Designing a minibinder against a plasmid stabilisation protein

A helical surface crowded with charged side chains is awkward to bind, because every polar group that a binder covers gives up water and needs a new partner. The plasmid stabilisation system protein from Magnetospirillum gryphiswaldense posed this problem, with arginines, acids and glutamines surrounding a few hydrophobic residues. Every structure and outcome here was computed, and nothing about binding was measured.

Target sequence: MIVEFTELAQQDVRDVLRQTNDQFGSRQLRRYAALFDTAQALLGEDAERPGSLDRSDLLPGIRLFHLELAAGKTGAASHCLYYQVGTLSDETQGVIVLRVLHQRMEPTPHLAKALQQG

Starting 92-residue binder: QITREVIELKDKNGNVVGETTVTTVPLDKKGKTLLLELETRWRDKNGKVVKQTNLGVIDEPDGDFPPSFLEMIKLYDPEAREELLKKVLGRQ

In the starting model, binder V25, L27, L35 and I58 supplied hydrophobic contacts, while binder E37, R41 and E60 formed salt bridges with target R14, E4 and R30, respectively. Each variant was built on the best design so far and compared with it.

V25I+D64P ranked worse. Binder V25 had rested against target R14, and the backbone of loop residue D64 had hydrogen-bonded to target R30. The variant could not be placed confidently, perhaps because of isoleucine's extra bulk or proline's restricted backbone.

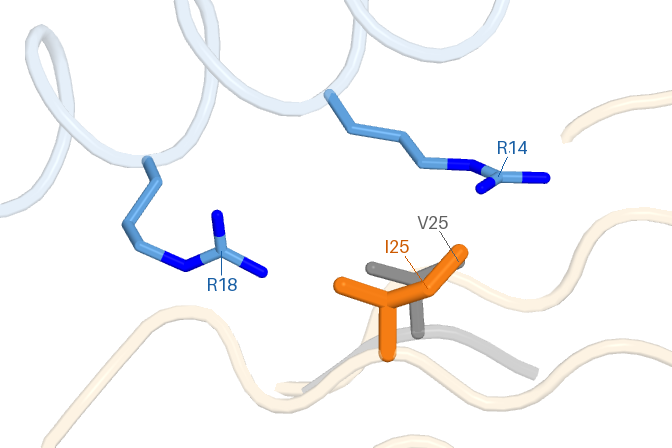
V25I near target R14 and R18, with the old side chain gray, the new one orange and target residues blue. Only one of the repeated predictions is pictured each time, with dashes for its possible hydrogen bonds; a bond that most other predictions lack is treated as absent in the text.

E37I+S68V was predicted to bind much more weakly. Binder E37 had paired with target R14, and S68 on the binder's first helix had hydrogen-bonded to target D37. Neither hydrophobic side chain could supply those polar interactions, and no reliable pose emerged.

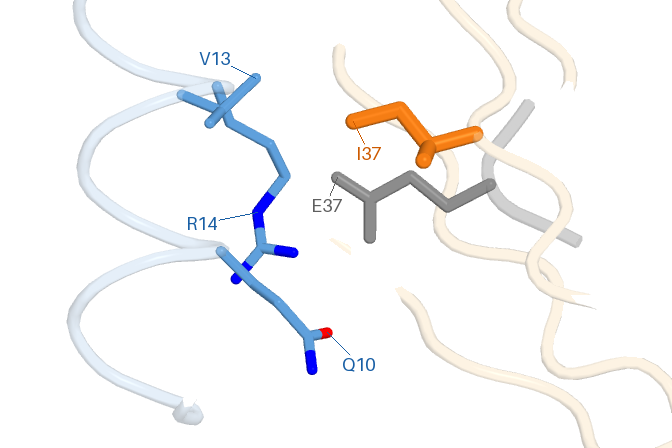
E37I beside target Q10, V13 and R14.

G56I+G63L+E71P ranked far better and became the best design so far. The glycines, in the binder's fourth strand and the following loop, had only grazed target D37 and R30, and E71 had no stable contact. None of the replacements held the target, but the pose shifted. Binder E37 gained packing and a hydrogen bond with target Q10, and binder K51 replaced Q52 against target I2. Binder N54 lost its backbone bond to target Q40, and I58 left target L29. Replacing flexible glycines may have steadied the binder, though no single substitution could be credited.

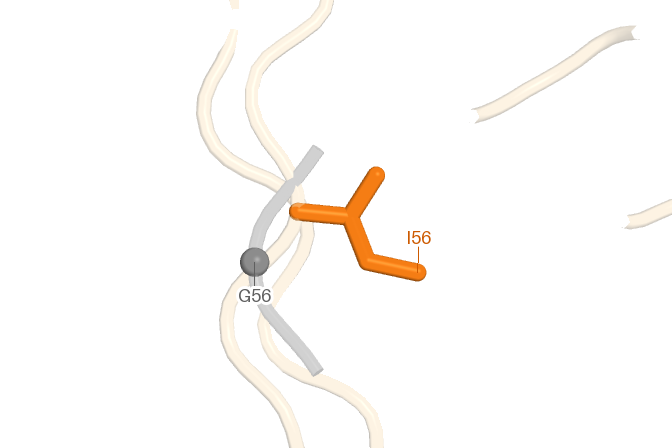
G56I, with the old binder laid onto the new pose and no target residue close enough to draw.

V25N+L55N was computed to be strongly unfavorable. Binder V25 had covered target R14, while L55 on the fourth strand had packed against target A33 and F36 and made a backbone hydrogen bond to target D37. The binding mode became uncertain, plausibly because asparagine is a poor match for nonpolar surfaces.

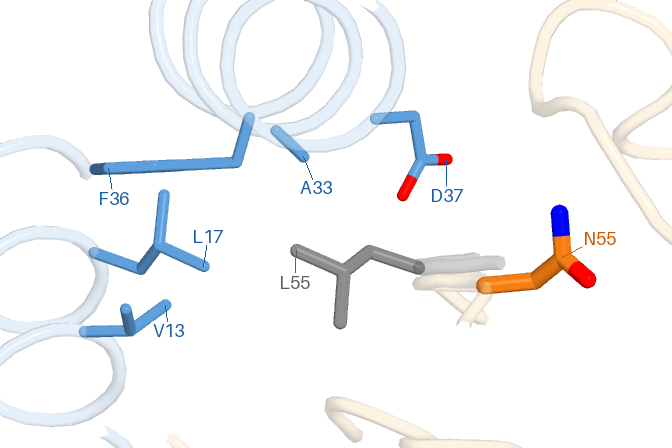
L55N among target V13, L17, A33, F36 and D37.

V16I+V25R underperformed badly in silico. Binder V16, in a loop, had no lasting target contact, whereas V25R put a positive charge where valine had met target R14. Repulsion may explain why no dependable complex formed.

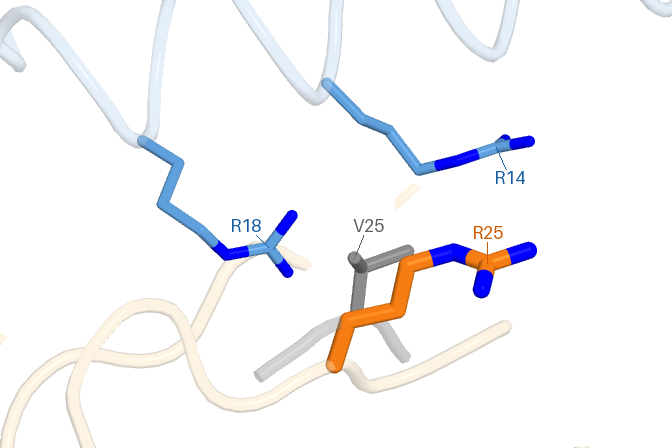
V25R near target R14 and R18.

L27N+N54Q was expected to hurt substantially. Binder loop residue L27 had nestled against target R18 and L29, while N54 had only brushed target D37. The pose was unresolved, and losing leucine's hydrophobic surface seemed the likelier cause.

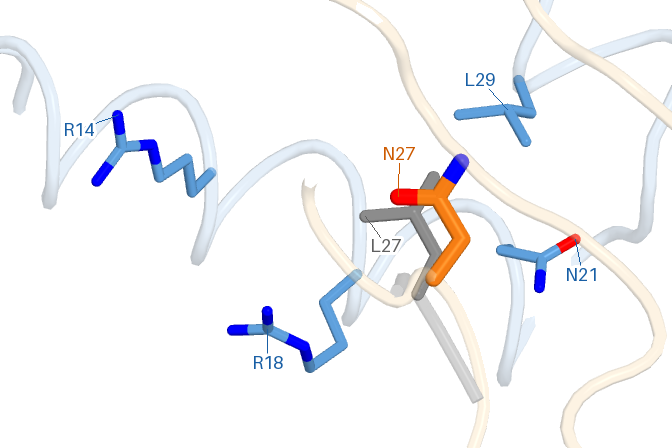
L27N near target R14, R18, N21 and L29, with the variant laid onto the earlier design's pose.

V25S+L34N+E39R ranked far worse. Of these binder positions, only V25 had consistently touched the target, at R14. Serine offered less packing surface, and the two third-strand changes might have disturbed the binder's sheet. The model found no convincing placement.

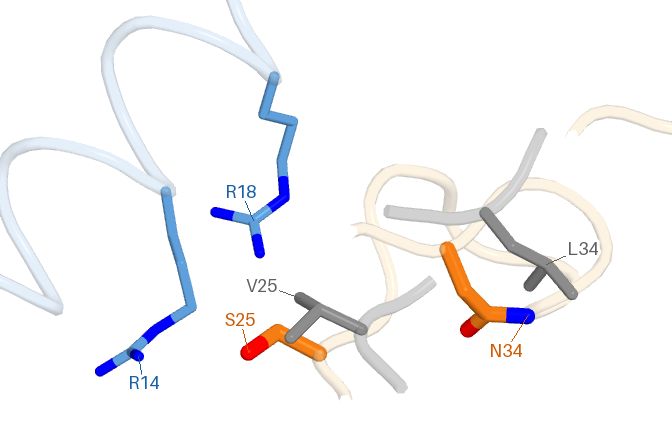
V25S and L34N, shown with target R14 and R18.

N13D+L70K outperformed the best design so far in silico and was carried forward. Neither binder position, one in a loop and one in the first helix, held the target before or after. Elsewhere, binder S68 regained its hydrogen bond to target D37, while V57 lost a backbone bond to target R30. That exchange did not clearly explain the improvement.

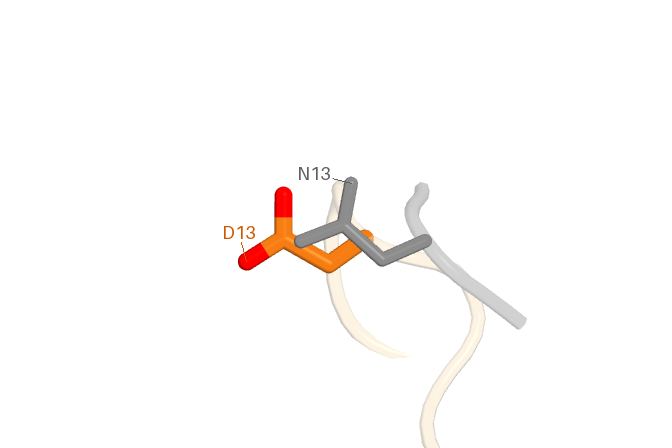
N13D, with no target residue close enough to draw.

D59N+S68D was predicted to weaken binding greatly. Binder loop residue D59 had hydrogen-bonded to target S26 and formed a salt bridge with R30, while binder S68 had engaged target D37. Both positions disengaged, consistent with removing a useful charge and setting one acid against another. The shifted pose gained contacts through binder I56 and I58, but lost those of E37 with target Q10 and the salt bridge from K51 to target E4.

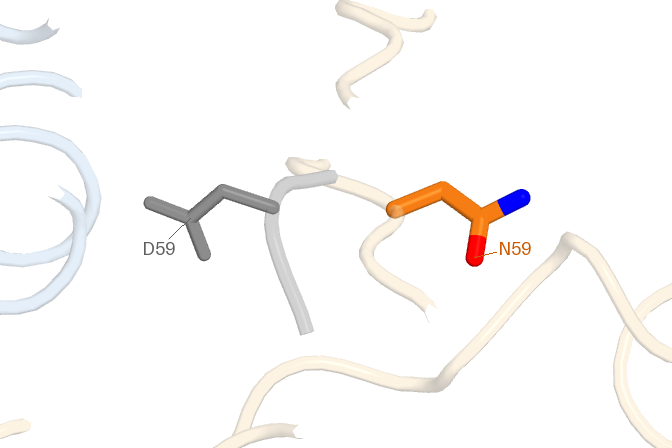
D59N, with the old binder laid onto the new pose and no target residue close enough to draw.

I2E+E39R+P71D fell far down the ranking. Binder position 2 went from skimming target R14 to forming a salt bridge with it, while positions 39 and 71 still had no steady contact. The pose moved, bringing binder R41 and Q52 back to target E4 and I2 in place of K51, and breaking a hydrogen bond from binder T53 to target Q40. The new salt bridges evidently did not compensate.

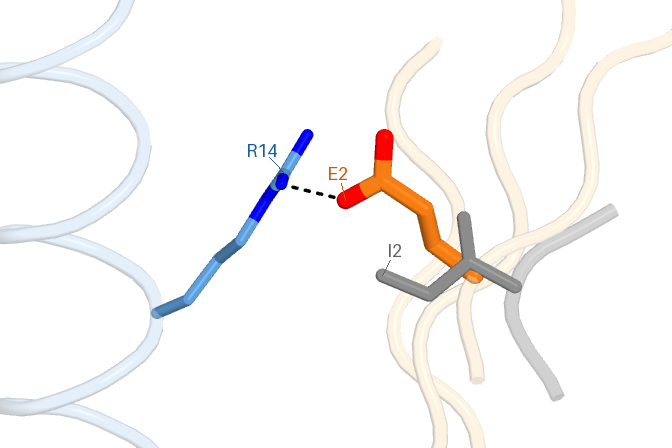
Binder I2E beside target R14.

I2E+V25S+E60D was also computed to be very unfavorable. Binder E2 again paired with target R14, but S25 scarcely reached that arginine, and the shorter D60 lost a marginal contact with target R30. Hydrogen bonds from binder E37 to target Q10 and from binder S68 to target D37 disappeared too. An added charge seemed a poor trade for valine's packing.

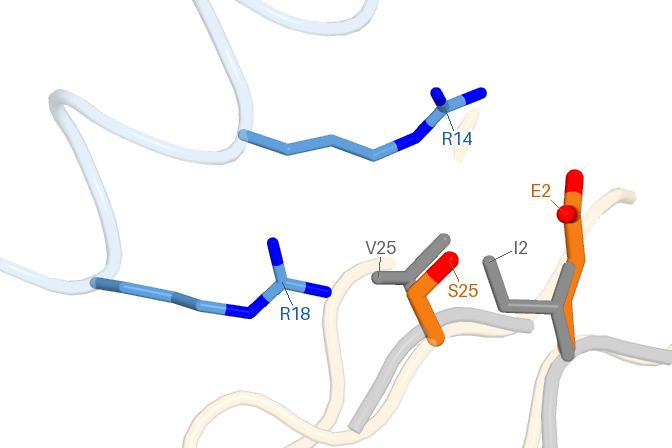
V25S and I2E with target R14 and R18.

V25S+E39R+E60D ranked much worse, and its pose could not be trusted. Binder E39 had lacked a stable target contact and E60 had only fringed target R30, so suspicion again fell on the packing of V25 against target R14.

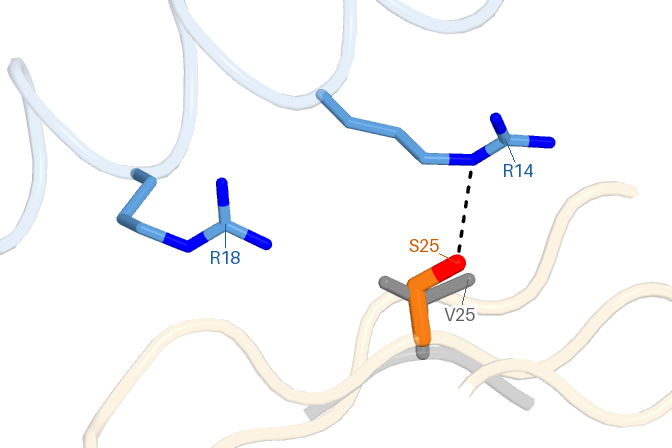
V25S near target R14 and R18.

E37F+T53L+D59S was expected to hurt binding severely. Binder E37 had engaged target Q10 and R14, T53 had bonded to target Q40 through backbone and side chain, and D59 had held target S26 and R30. Removing two carboxylates and threonine's hydroxyl probably stripped several anchors at once, and no clear binding mode remained.

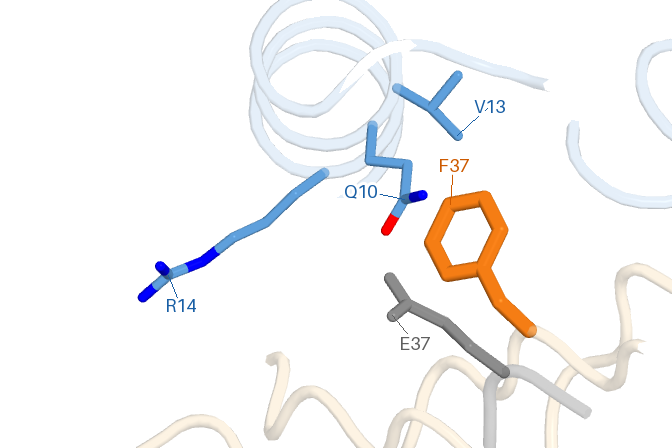
E37F beside target Q10, V13 and R14.

I2E+V25S+T53Q underperformed by a wide margin in silico. Binder V25 and, faintly, I2 had touched target R14, while T53 had held target Q40. Glutamine can hydrogen-bond, but its longer reach may not have suited that site. With the placement uncertain, the effects could not be separated.

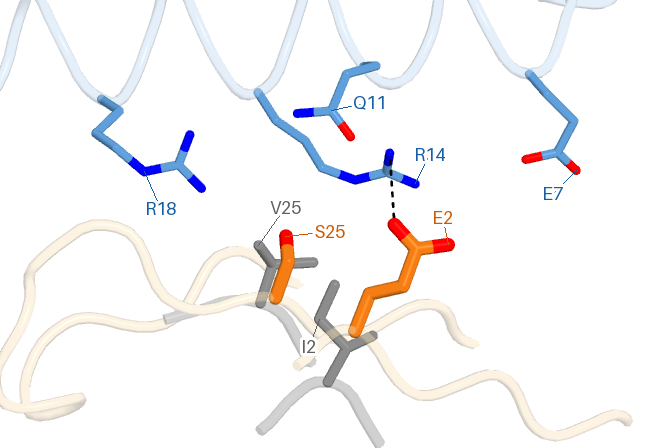
I2E and V25S with target E7, Q11, R14 and R18.

P26R+L27Y+L35K was predicted to bind far more weakly. The backbone of binder P26 had bonded to target R18, L27 had packed against target R18 and L29, and L35 had covered target L17. In a different pose, binder R26 only grazed target S26, and Y27 and K35 made no lasting contact. Extra positive charge and bulk probably suited this arginine-lined hydrophobic patch poorly.

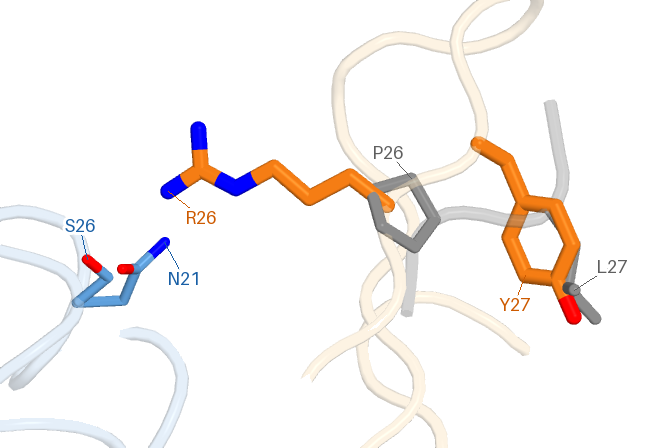
L27Y and P26R near target N21 and S26, with the old binder laid onto the new pose.

E37T+N54S+D62W ranked far worse. Binder E37 and loop residue D62 had formed salt bridges with target R14 and R30, while N54 had been peripheral to target D37. Losing both acids could explain the absence of a credible pose.

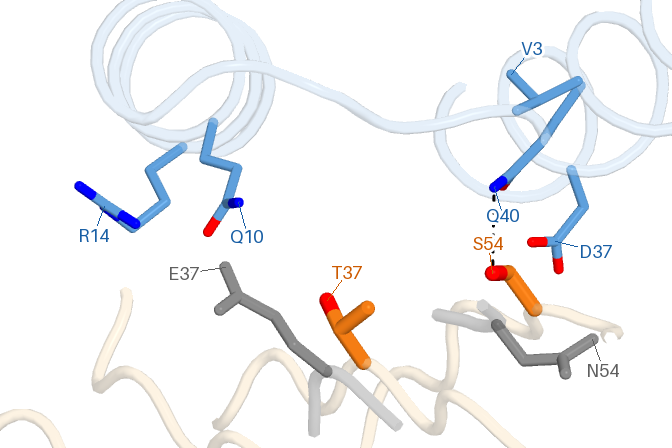
E37T and N54S with target V3, Q10, R14, D37 and Q40.

V25I+D59N+L63G was computed to be highly unfavorable. Binder I25 kept valine's packing on target R14, but N59 again let go of target S26 and R30, and the restored G63 merely brushed R30 where leucine had had no steady contact. The pose shifted, recovering some starting contacts while separating binder E37 from target Q10 and K51 from target I2. The lost charge or renewed loop flexibility may have been responsible.

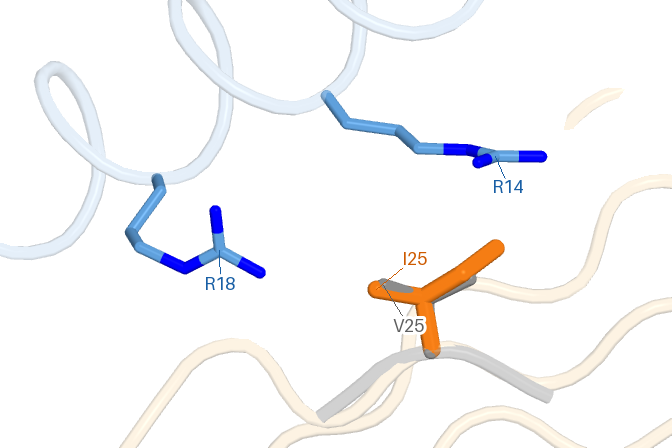
V25I beside target R14 and R18.

The best design overall combined G56I+G63L+E71P with N13D+L70K. It ranked far better than the start and had a confidently predicted interface, although none of its five new side chains held the target directly.

Final sequence: QITREVIELKDKDGNVVGETTVTTVPLDKKGKTLLLELETRWRDKNGKVVKQTNLIVIDEPDLDFPPSFKPMIKLYDPEAREELLKKVLGRQ

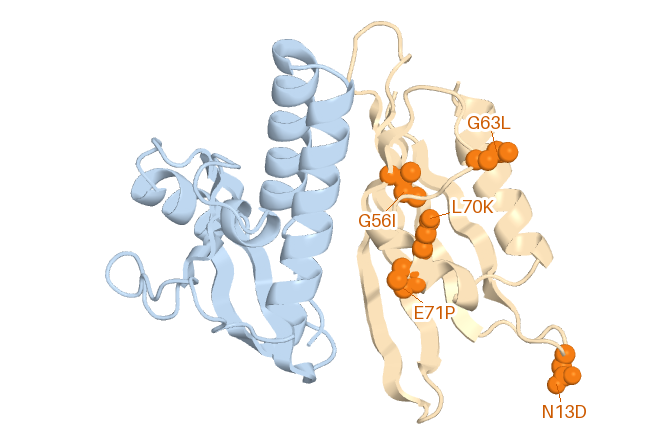
The final complex, with the target pale blue, the binder pale orange and side chains that differ from the start as orange spheres.

The predictions favor hydrophobic packing bordered by matched polar groups. On the binder, that means valine at 25 against target R14, leucine at 27 against R18 and L29, leucine at 35 against L17, leucine at 55 against A33 and F36, and valine at 57 against L29 and R30. Binder acids belong at 37, facing target Q10 and R14, and at 59 and 62, facing R30. Binder K51 complements target E4 and I2, the small hydroxyl side chains of T53 and S68 suit target Q40 and D37, and the backbones of P26 and L55 bond to target R18 and D37.

Because substitutions always came in groups, these preferences remain inferences. The predictions favor keeping the five retained changes and avoiding polar replacements at the hydrophobic contacts, removal of the acids paired with target arginines, positive charge near target R14 and R18, and negative charge facing target D37.